The binder covered a mostly helical patch on a STAS domain-containing protein from Streptomyces. One side offered leucines and small polar residues, while the other combined hydrophobic side chains, charged groups and a short glycine turn. All structures and binding effects described here came from computer predictions, not bench experiments.

Target sequence: MDRENIGSATPARLRVEVRTVDEEIELLAPVGELDHHTSELLRAPLDDALEAGRSRLVVDCSGLEFCDSTGLNVLLGARLGAEAAGGGVHLVGMRPAVARVFQITGADAVFTVHETLATALPA

Starting 88-residue minibinder: EEEEEEELFELPLEDDEDDFEVIDKRFVKKIDKVLNKYYKFVEENDDDEEAIEEIEKELKKKNKIAIKMWLKLRKRLRKKLKKRRRKK

The two are predicted to dock like this:
């Protein structure tokens, strides 16, 4: 038995890669499934970015395989925080299954949605 | 239907009950109902694109109200939390 089996790296169904682009912009890339079991893995870095003064949160959804109502709630909360700071939440590259969730709930209307990361970031 | 409208109009927050968890739980429950209704309808009507488009439009319209109410309540609660932090 190695340390990985005992370690904190539980085989999570979600991981979130985070990169600070500049003083205004944070890029977050959730990979996997965003649901009630994993939602804190995305909520925490979103909150951290806002506390650090980021106002534009760019969420690269190209690796996001699943998003339920809890995941939607996390992103809407981040939108409120970013909007209060003068910015917003940009969603990039949603896969069809995830995009459908946003579409039938009307949530896509409250975010800025991009097909590619290049349009969500400064040149 | 009628129960959904009553829930929208009778949000429980009074004082700063402030319970972000309560608001979020209610919102999540509403969205779950929307998604379940949608997937069930699609399964039952998978060859009727027009019917699917109509239910999508209807659910989007109703859920937009819920999103709007949730945003309004969360914004109000955030302001209360902000004031408490400033007072120390």
């Amino acid at each position: 038995m190695d340390r990985e089996n005992i370690g904190s790296a539980t085989p999570a169904r979600l991981r979130v890669e985070v990169r600070t682009v500049d003083e205004e912009i944070e890029l977050l890339a959730p990979v996997g499934e965003l649901d009630h079991h994993t939602s804190e893995l995305l909520r925490a870095p979103l909150d951290d970015a806002l506390e650090a003064g980021r106002s534009r949160l760019v969420v690269d959804c190209s690796g996001l395989e699943f998003c339920d109502s809890t995941g939607l709630n996390v992103l809407l909360g981040a939108r409120l925080g970013a909007e209060a700071a003068g910015g917003g939440v940009h969603l990039v590259g949603m896969r069809p299954a995830v995009a459908r969730v946003f579409q039938i709930t009307g949530a896509d209307a409250v975010f800025t949605v991009h097909e590619t990361l290049a349009t969500a970031l400064p040149a | 239907e009628e129960e959904e409208e009553e829930e929208l109009f009778e949000l429980p927050l009074e004082d700063d009950e402030d319970d972000f968890e309560v608001i979020d739980k209610r919102f999540v429950k509403k969205i779950d109902k929307v998604l379940n209704k949608y997937y069930k309808f699609v399964e039952e009507n998978d060859d009727d694109e027009e019917a699917i488009e109509e239910i999508e439009k209807e659910l989007k319209k109703k859920n937009k109200i819920a999103i709007k109410m949730w945003l309004k309540l969360r914004k109000r609660l955030r302001k209360k939390l902000k004031k408490r932090r400033r007072k120390k």

The binder's second helix ran across target Ser69, Asn73, Leu76, Val101 and Ile104. Its third helix reached from target Arg100 over Thr105, Gly106 and Asp108 to Leu80. Every mutation was in the binder, and each mutant was built on and compared with the incumbent, the best design up to that point.

## Mutant 1: D32Y/L71Y

D32Y/L71Y was computed to be unfavorable. On the second helix, Tyr32 rested against target Ser69 and Asn73 but lacked the aspartate's hydrogen bond to Ser69. On the third, Tyr71 found no stable partner where leucine had met target Leu80. The binder also shifted, so neither mutation could be blamed alone.

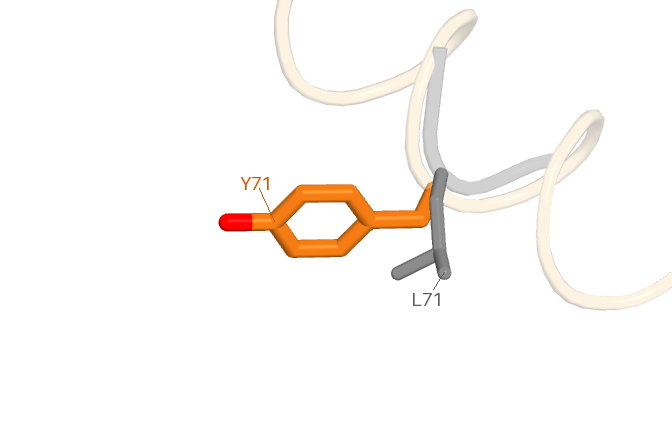
L71Y, with the old binder overlaid on the new pose, shows the old side chain in gray and the new in orange, with no target residue (blue in these close-ups) near enough to draw. These views use one predicted model apiece and draw its polar contacts as dashes; some don't hold up in repeat predictions, and the text doesn't count them.

## Mutant 2: I31P/Y39D

I31P/Y39D was predicted to be severely damaging, and the binder could not be placed reliably. Ile31 had nestled among target Ser69, Leu72 and Thr105, whereas Tyr39 had only grazed target Val101. Proline may have distorted the second helix, though the added charge could also have mattered.

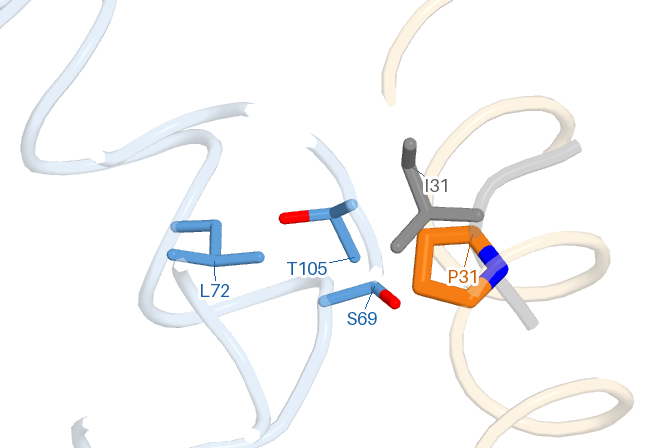
I31P beside target Ser69, Leu72 and Thr105.

## Mutant 3: F27I/V28A

The F27I/V28A pair was computed to be unfavorable and left the binding position uncertain. Phe27 had covered target Leu76, and Val28 had met target Ser69 and Asn73. Shrinking both probably removed too much nonpolar surface.

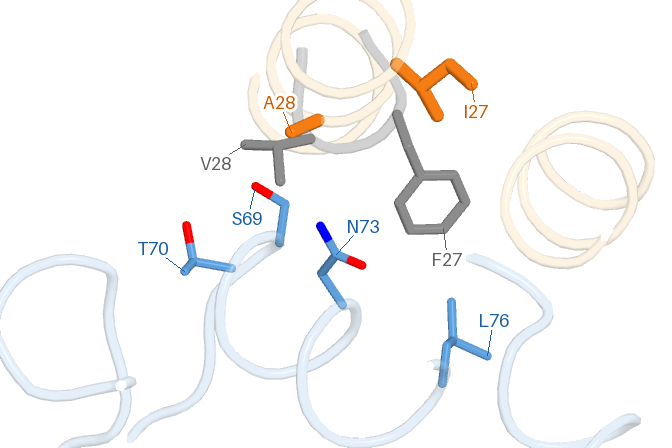
F27I and V28A near target Ser69, Thr70, Asn73 and Leu76.

## Mutant 4: V28E/K60R

V28E/K60R was predicted to be advantageous and became the incumbent. Glu28 kept valine's contacts and added hydrogen bonds to target Thr70 and Asn73. On the third helix, Arg60 retained lysine's salt bridge to target Asp108, lay against Gly106 and hydrogen-bonded to the Gln103 backbone, while its own backbone bonded to that of Ile104. Either mutation could have supplied the gain.

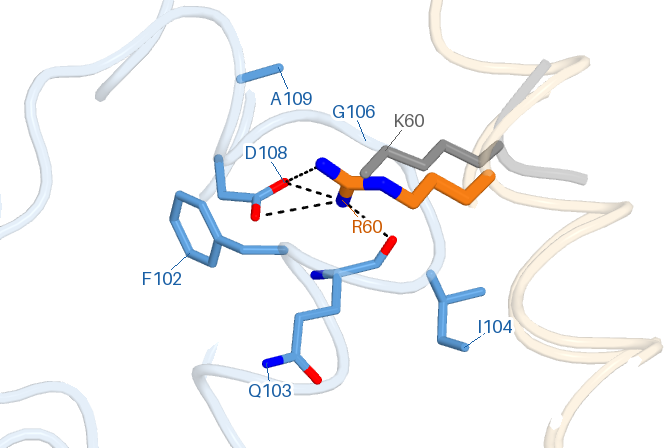
K60R among target Gln103, Ile104, Gly106 and Asp108.

## Mutant 5: D32S

On its own, D32S was predicted to be damaging. Asp32 had hydrogen-bonded to target Ser69, which the shorter serine hardly reached. A carboxylate apparently suited that hydroxyl-bearing partner better.

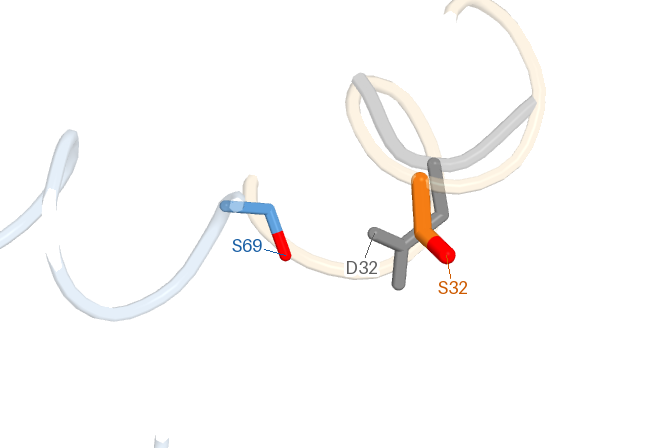
D32S next to target Ser69.

## Mutant 6: R60V

R60V was computed to be strongly unfavorable. Valine leaned on target Gln103 and Ile104 but lost arginine's hydrogen bonds, its Gly106 contact and its Asp108 salt bridge. A short, branched hydrocarbon cannot satisfy backbone carbonyls, which may explain the cost.

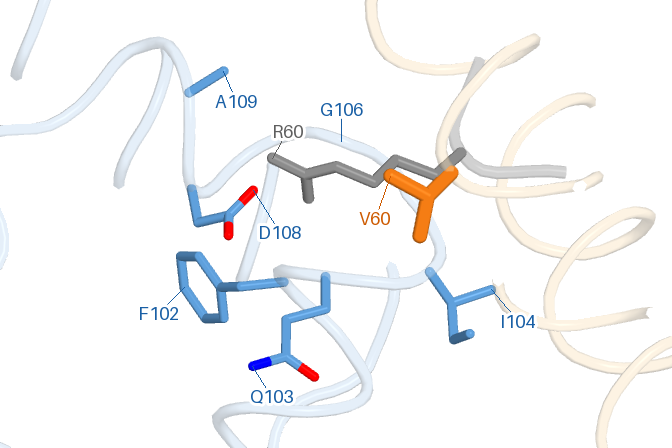
R60V facing target Gln103, Ile104, Gly106 and Asp108.

## Mutant 7: E56D/L71F

E56D/L71F was predicted to be tolerated, with no clear gain, so the incumbent stayed. On the third helix, the shorter Asp56 lost the salt bridge to target Arg100. Phe71 met the same target residues as leucine: Leu76, Arg79, Leu80 and Val110. A new salt bridge from binder Lys75 to target Glu83 may have offset losses.

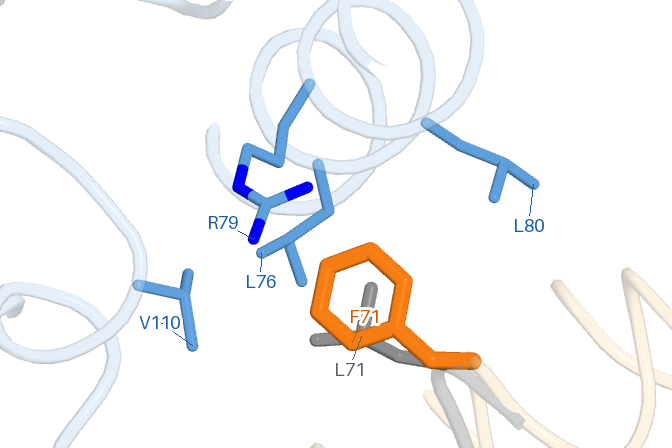
L71F against target Leu76, Arg79, Leu80 and Val110.

## Mutant 8: N63S

N63S was computed to be favorable and was carried forward. Like asparagine, Ser63 on the third helix touched target Thr105 and hydrogen-bonded to its backbone. Other contacts came and went without clearly explaining the gain. Perhaps the smaller residue made the same bond with less crowding.

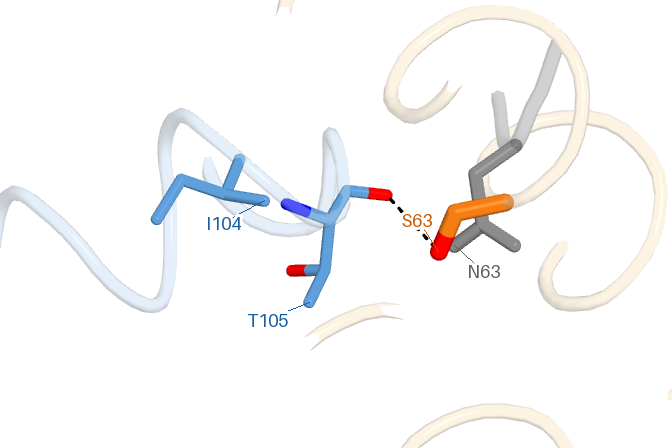
N63S beside target Ile104 and Thr105.

## Mutant 9: L59I/R60K

Although chemically conservative, L59I/R60K was predicted to be highly damaging. Position 59 only brushed target Ile104 with either residue. Lys60 still touched target Gly106 but missed the Gln103 backbone and Asp108. Those losses were the likelier cause, though L59I was never tried alone.

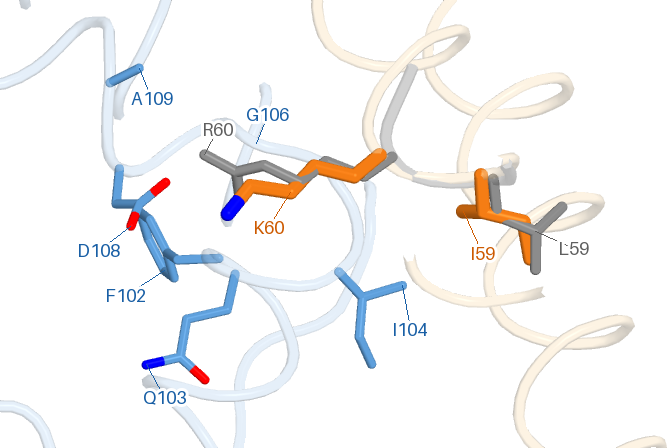
L59I and R60K near target Gln103, Ile104, Gly106 and Asp108.

## Mutant 10: E28I/W70F

E28I/W70F was predicted to be advantageous, making it the new incumbent. Ile28 sat against target Ser69, Thr70 and Asn73 without glutamate's hydrogen bond to Thr70. On the third helix, Phe70 kept target Leu76 but gave up tryptophan's contacts with Asn73 and Leu80. Binder Phe27 now reached target Asn73 and binder Leu71 reached target Leu76, suggesting a better overall fit that could not be assigned to one mutation.

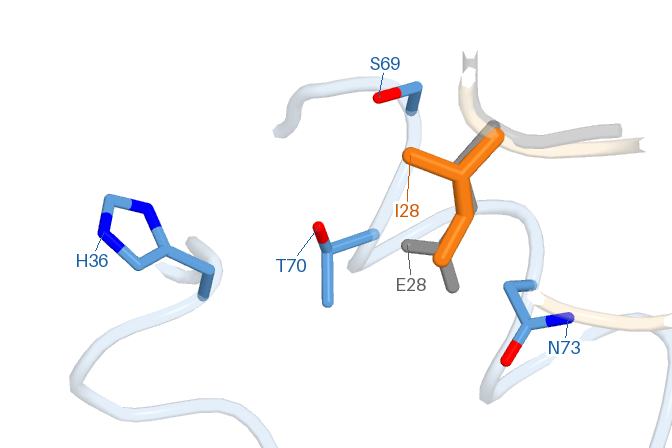
E28I beside target Ser69, Thr70 and Asn73.

## Mutant 11: F27Q/I28Y

F27Q/I28Y was computed to be very unfavorable, with no dependable binding arrangement. Phe27 had lain across target Leu72, Asn73 and Leu76, with Ile28 alongside. Polar glutamine probably covered the leucines poorly, and tyrosine may have been too bulky at 28.

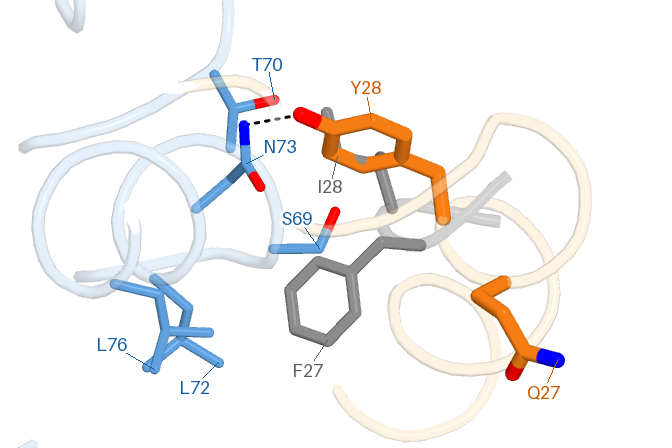
F27Q and I28Y near target Ser69, Thr70, Leu72, Asn73 and Leu76.

## Mutant 12: S63K/K64R

A severely damaging effect was predicted for S63K/K64R. Lys63 still touched target Thr105 but lost serine's bond to its backbone. Arg64 left lysine's contact with target Gly106 and only skimmed Thr105 and Ala109. Larger cationic side chains seemed to fit this turn poorly, at least together.

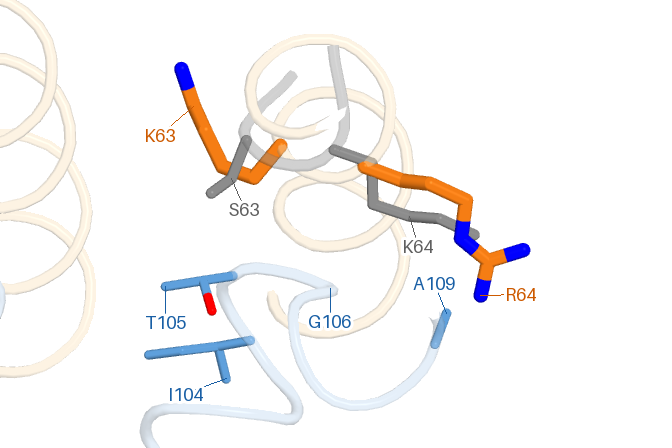
S63K and K64R by target Thr105, Gly106 and Ala109.

## Mutant 13: D24N/F70W

D24N/F70W was computed to be unfavorable. On the second helix, Asn24 stayed against target Asn73 but lost aspartate's hydrogen bond to it. Trp70, like phenylalanine, met only target Leu76, so its extra bulk bought no new partner.

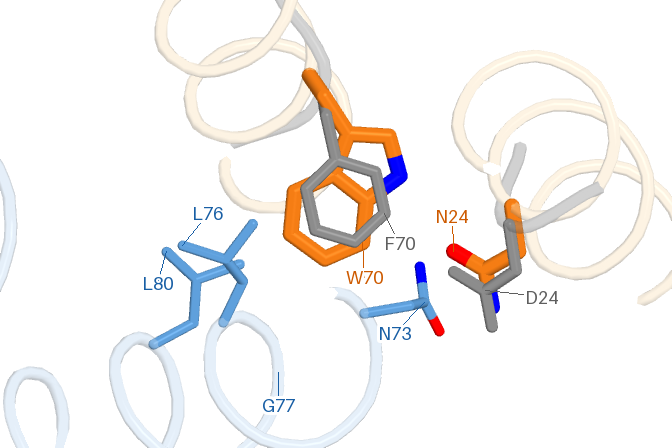
D24N and F70W near target Asn73, Leu76, Gly77 and Leu80.

## Mutant 14: D32Y/R60A

Together, D32Y/R60A were predicted to be damaging. Tyr32 traded the hydrogen bond to target Ser69 for a glancing touch. Ala60 kept only the backbone bond to target Ile104, so polar side-chain contacts vanished from both helices.

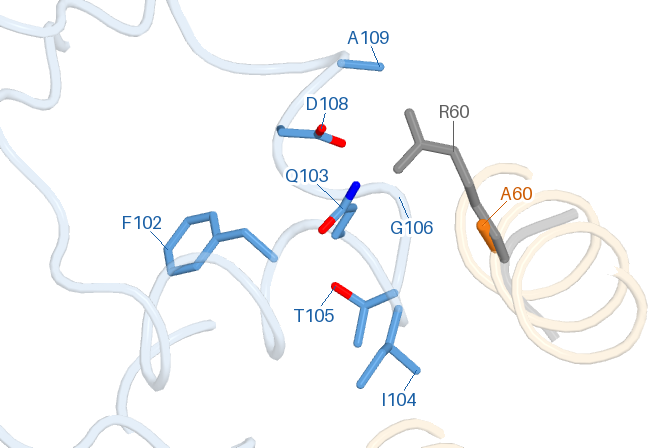
R60A facing target Gln103, Ile104, Gly106 and Asp108.

## Mutant 15: D24E/F27L

The computed effect of D24E/F27L was unfavorable. Glu24 kept the charge but lost the hydrogen bond to target Asn73, hinting that length mattered. Leu27 scarcely reached target Asn73 and Leu76, which the broader aromatic ring had covered.

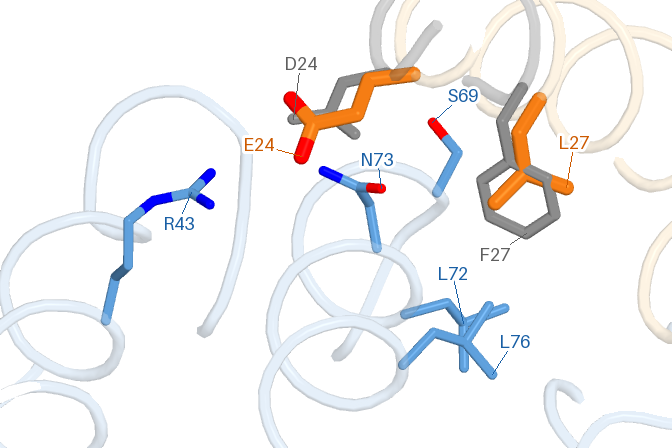
D24E and F27L near target Leu72, Asn73 and Leu76.

## Mutant 16: V34I/L35A

V34I/L35A was predicted to be damaging. Neither new residue on the second helix held a lasting target contact. Val34 had been marginal, but Leu35 had fitted against target Val101, Ile104 and Thr105, so uncovering that largely hydrophobic patch was the probable cost.

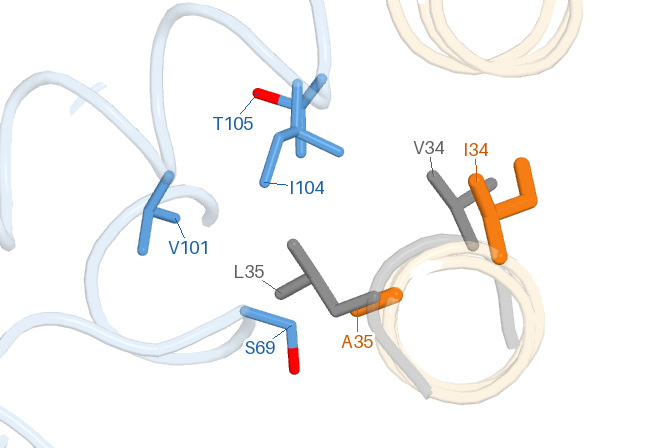
V34I and L35A near target Val101, Ile104 and Thr105.

## Mutant 17: D24S/R60H

D24S/R60H was computed to be unfavorable. Ser24 preserved the hydrogen bond to target Asn73 but not the packing. His60 rested on target Ile104 and Gly106 without arginine's polar bonds. Either loss could have contributed.

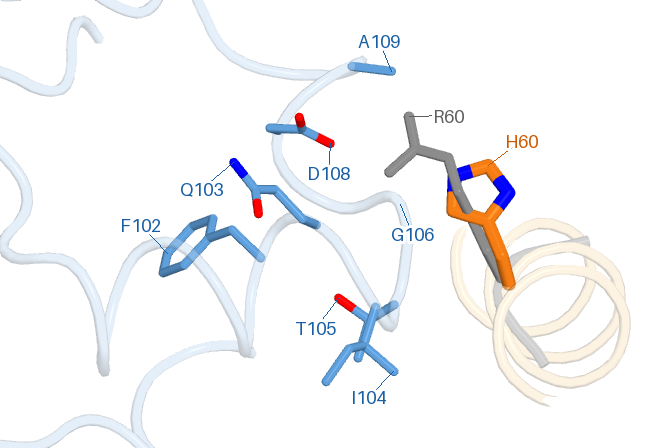
R60H among target Gln103, Ile104, Gly106 and Asp108.

## Mutant 18: E56K

The charge reversal E56K was predicted to be tolerated and did not displace the incumbent. Lys56 lay against target Ile104 instead of pairing with Arg100, suggesting that this salt bridge added little.

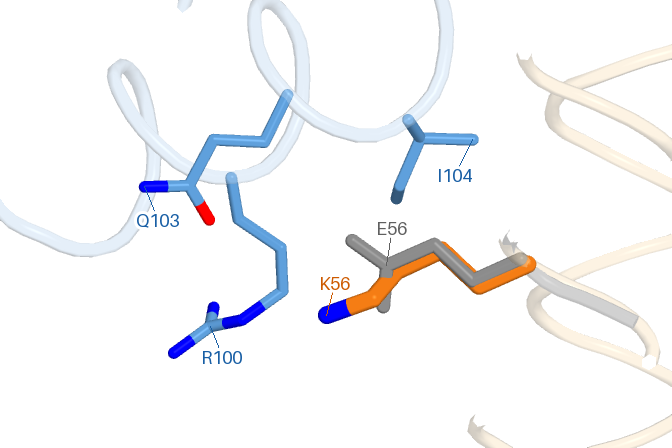
E56K near target Arg100, Gln103 and Ile104.

## Mutant 19: R60N

R60N was predicted to be tolerated, leaving the incumbent in place. Asn60 lost the contacts with target Gly106 and Asp108 but kept the hydrogen bonds to the Gln103 and Ile104 backbones. Valine, lysine, alanine and histidine had all lacked the Gln103 bond, so it seemed more important than positive charge, although only valine and asparagine were tried singly.

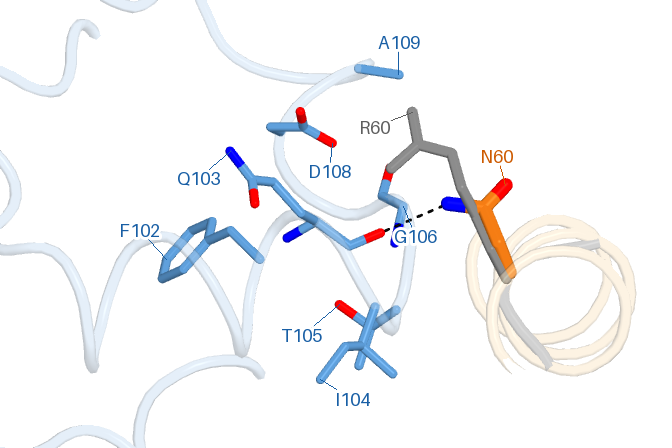
R60N beside target Gln103, Ile104, Gly106 and Asp108.

## What the predictions favored

The best design carried V28I/K60R/N63S/W70F. It was predicted to bind far better than the start, with a confidently modelled interface.

Final sequence: EEEEEEELFELPLEDDEDDFEVIDKRFIKKIDKVLNKYYKFVEENDDDEEAIEEIEKELRKKSKIAIKMFLKLRKRLRKKLKKRRRKK

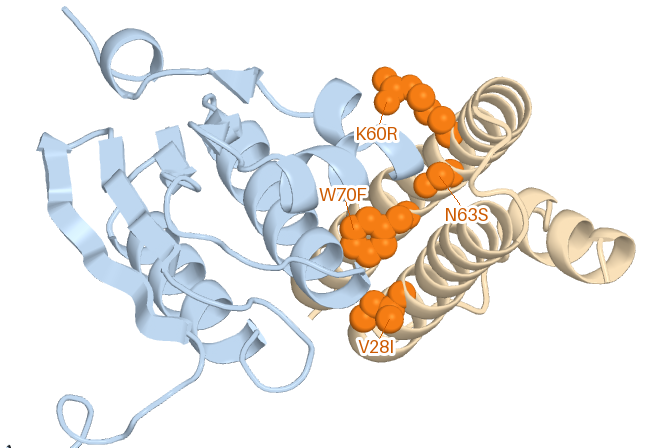
The final complex, with the target in pale blue, the binder in pale orange and side chains changed from the start as orange spheres.

The predictions favored hydrophobic cover for the target's leucines and its Val101/Ile104 patch. Binder Phe27, Ile67, Phe70 and Leu71 gathered around target Leu76, and binder Leu35 met the patch. Binder Ile28 and Ile31 packed beside target Ser69. Many of these preferences rested on paired mutations, and position 67 was never varied.

Well-placed hydrogen bonds completed the interface. The models favored aspartate at binder positions 24 and 32 for target Asn73 and Ser69, arginine or asparagine at 60 for the Gln103 backbone, and serine at 63 for the Thr105 backbone. Salt bridges to target Arg100 and Asp108 looked dispensable. The changes to avoid were proline in the second helix, smaller or polar residues at 27, truncation at 35, long cationic residues at 63, and anything at 32 or 60 that gave up those hydrogen bonds.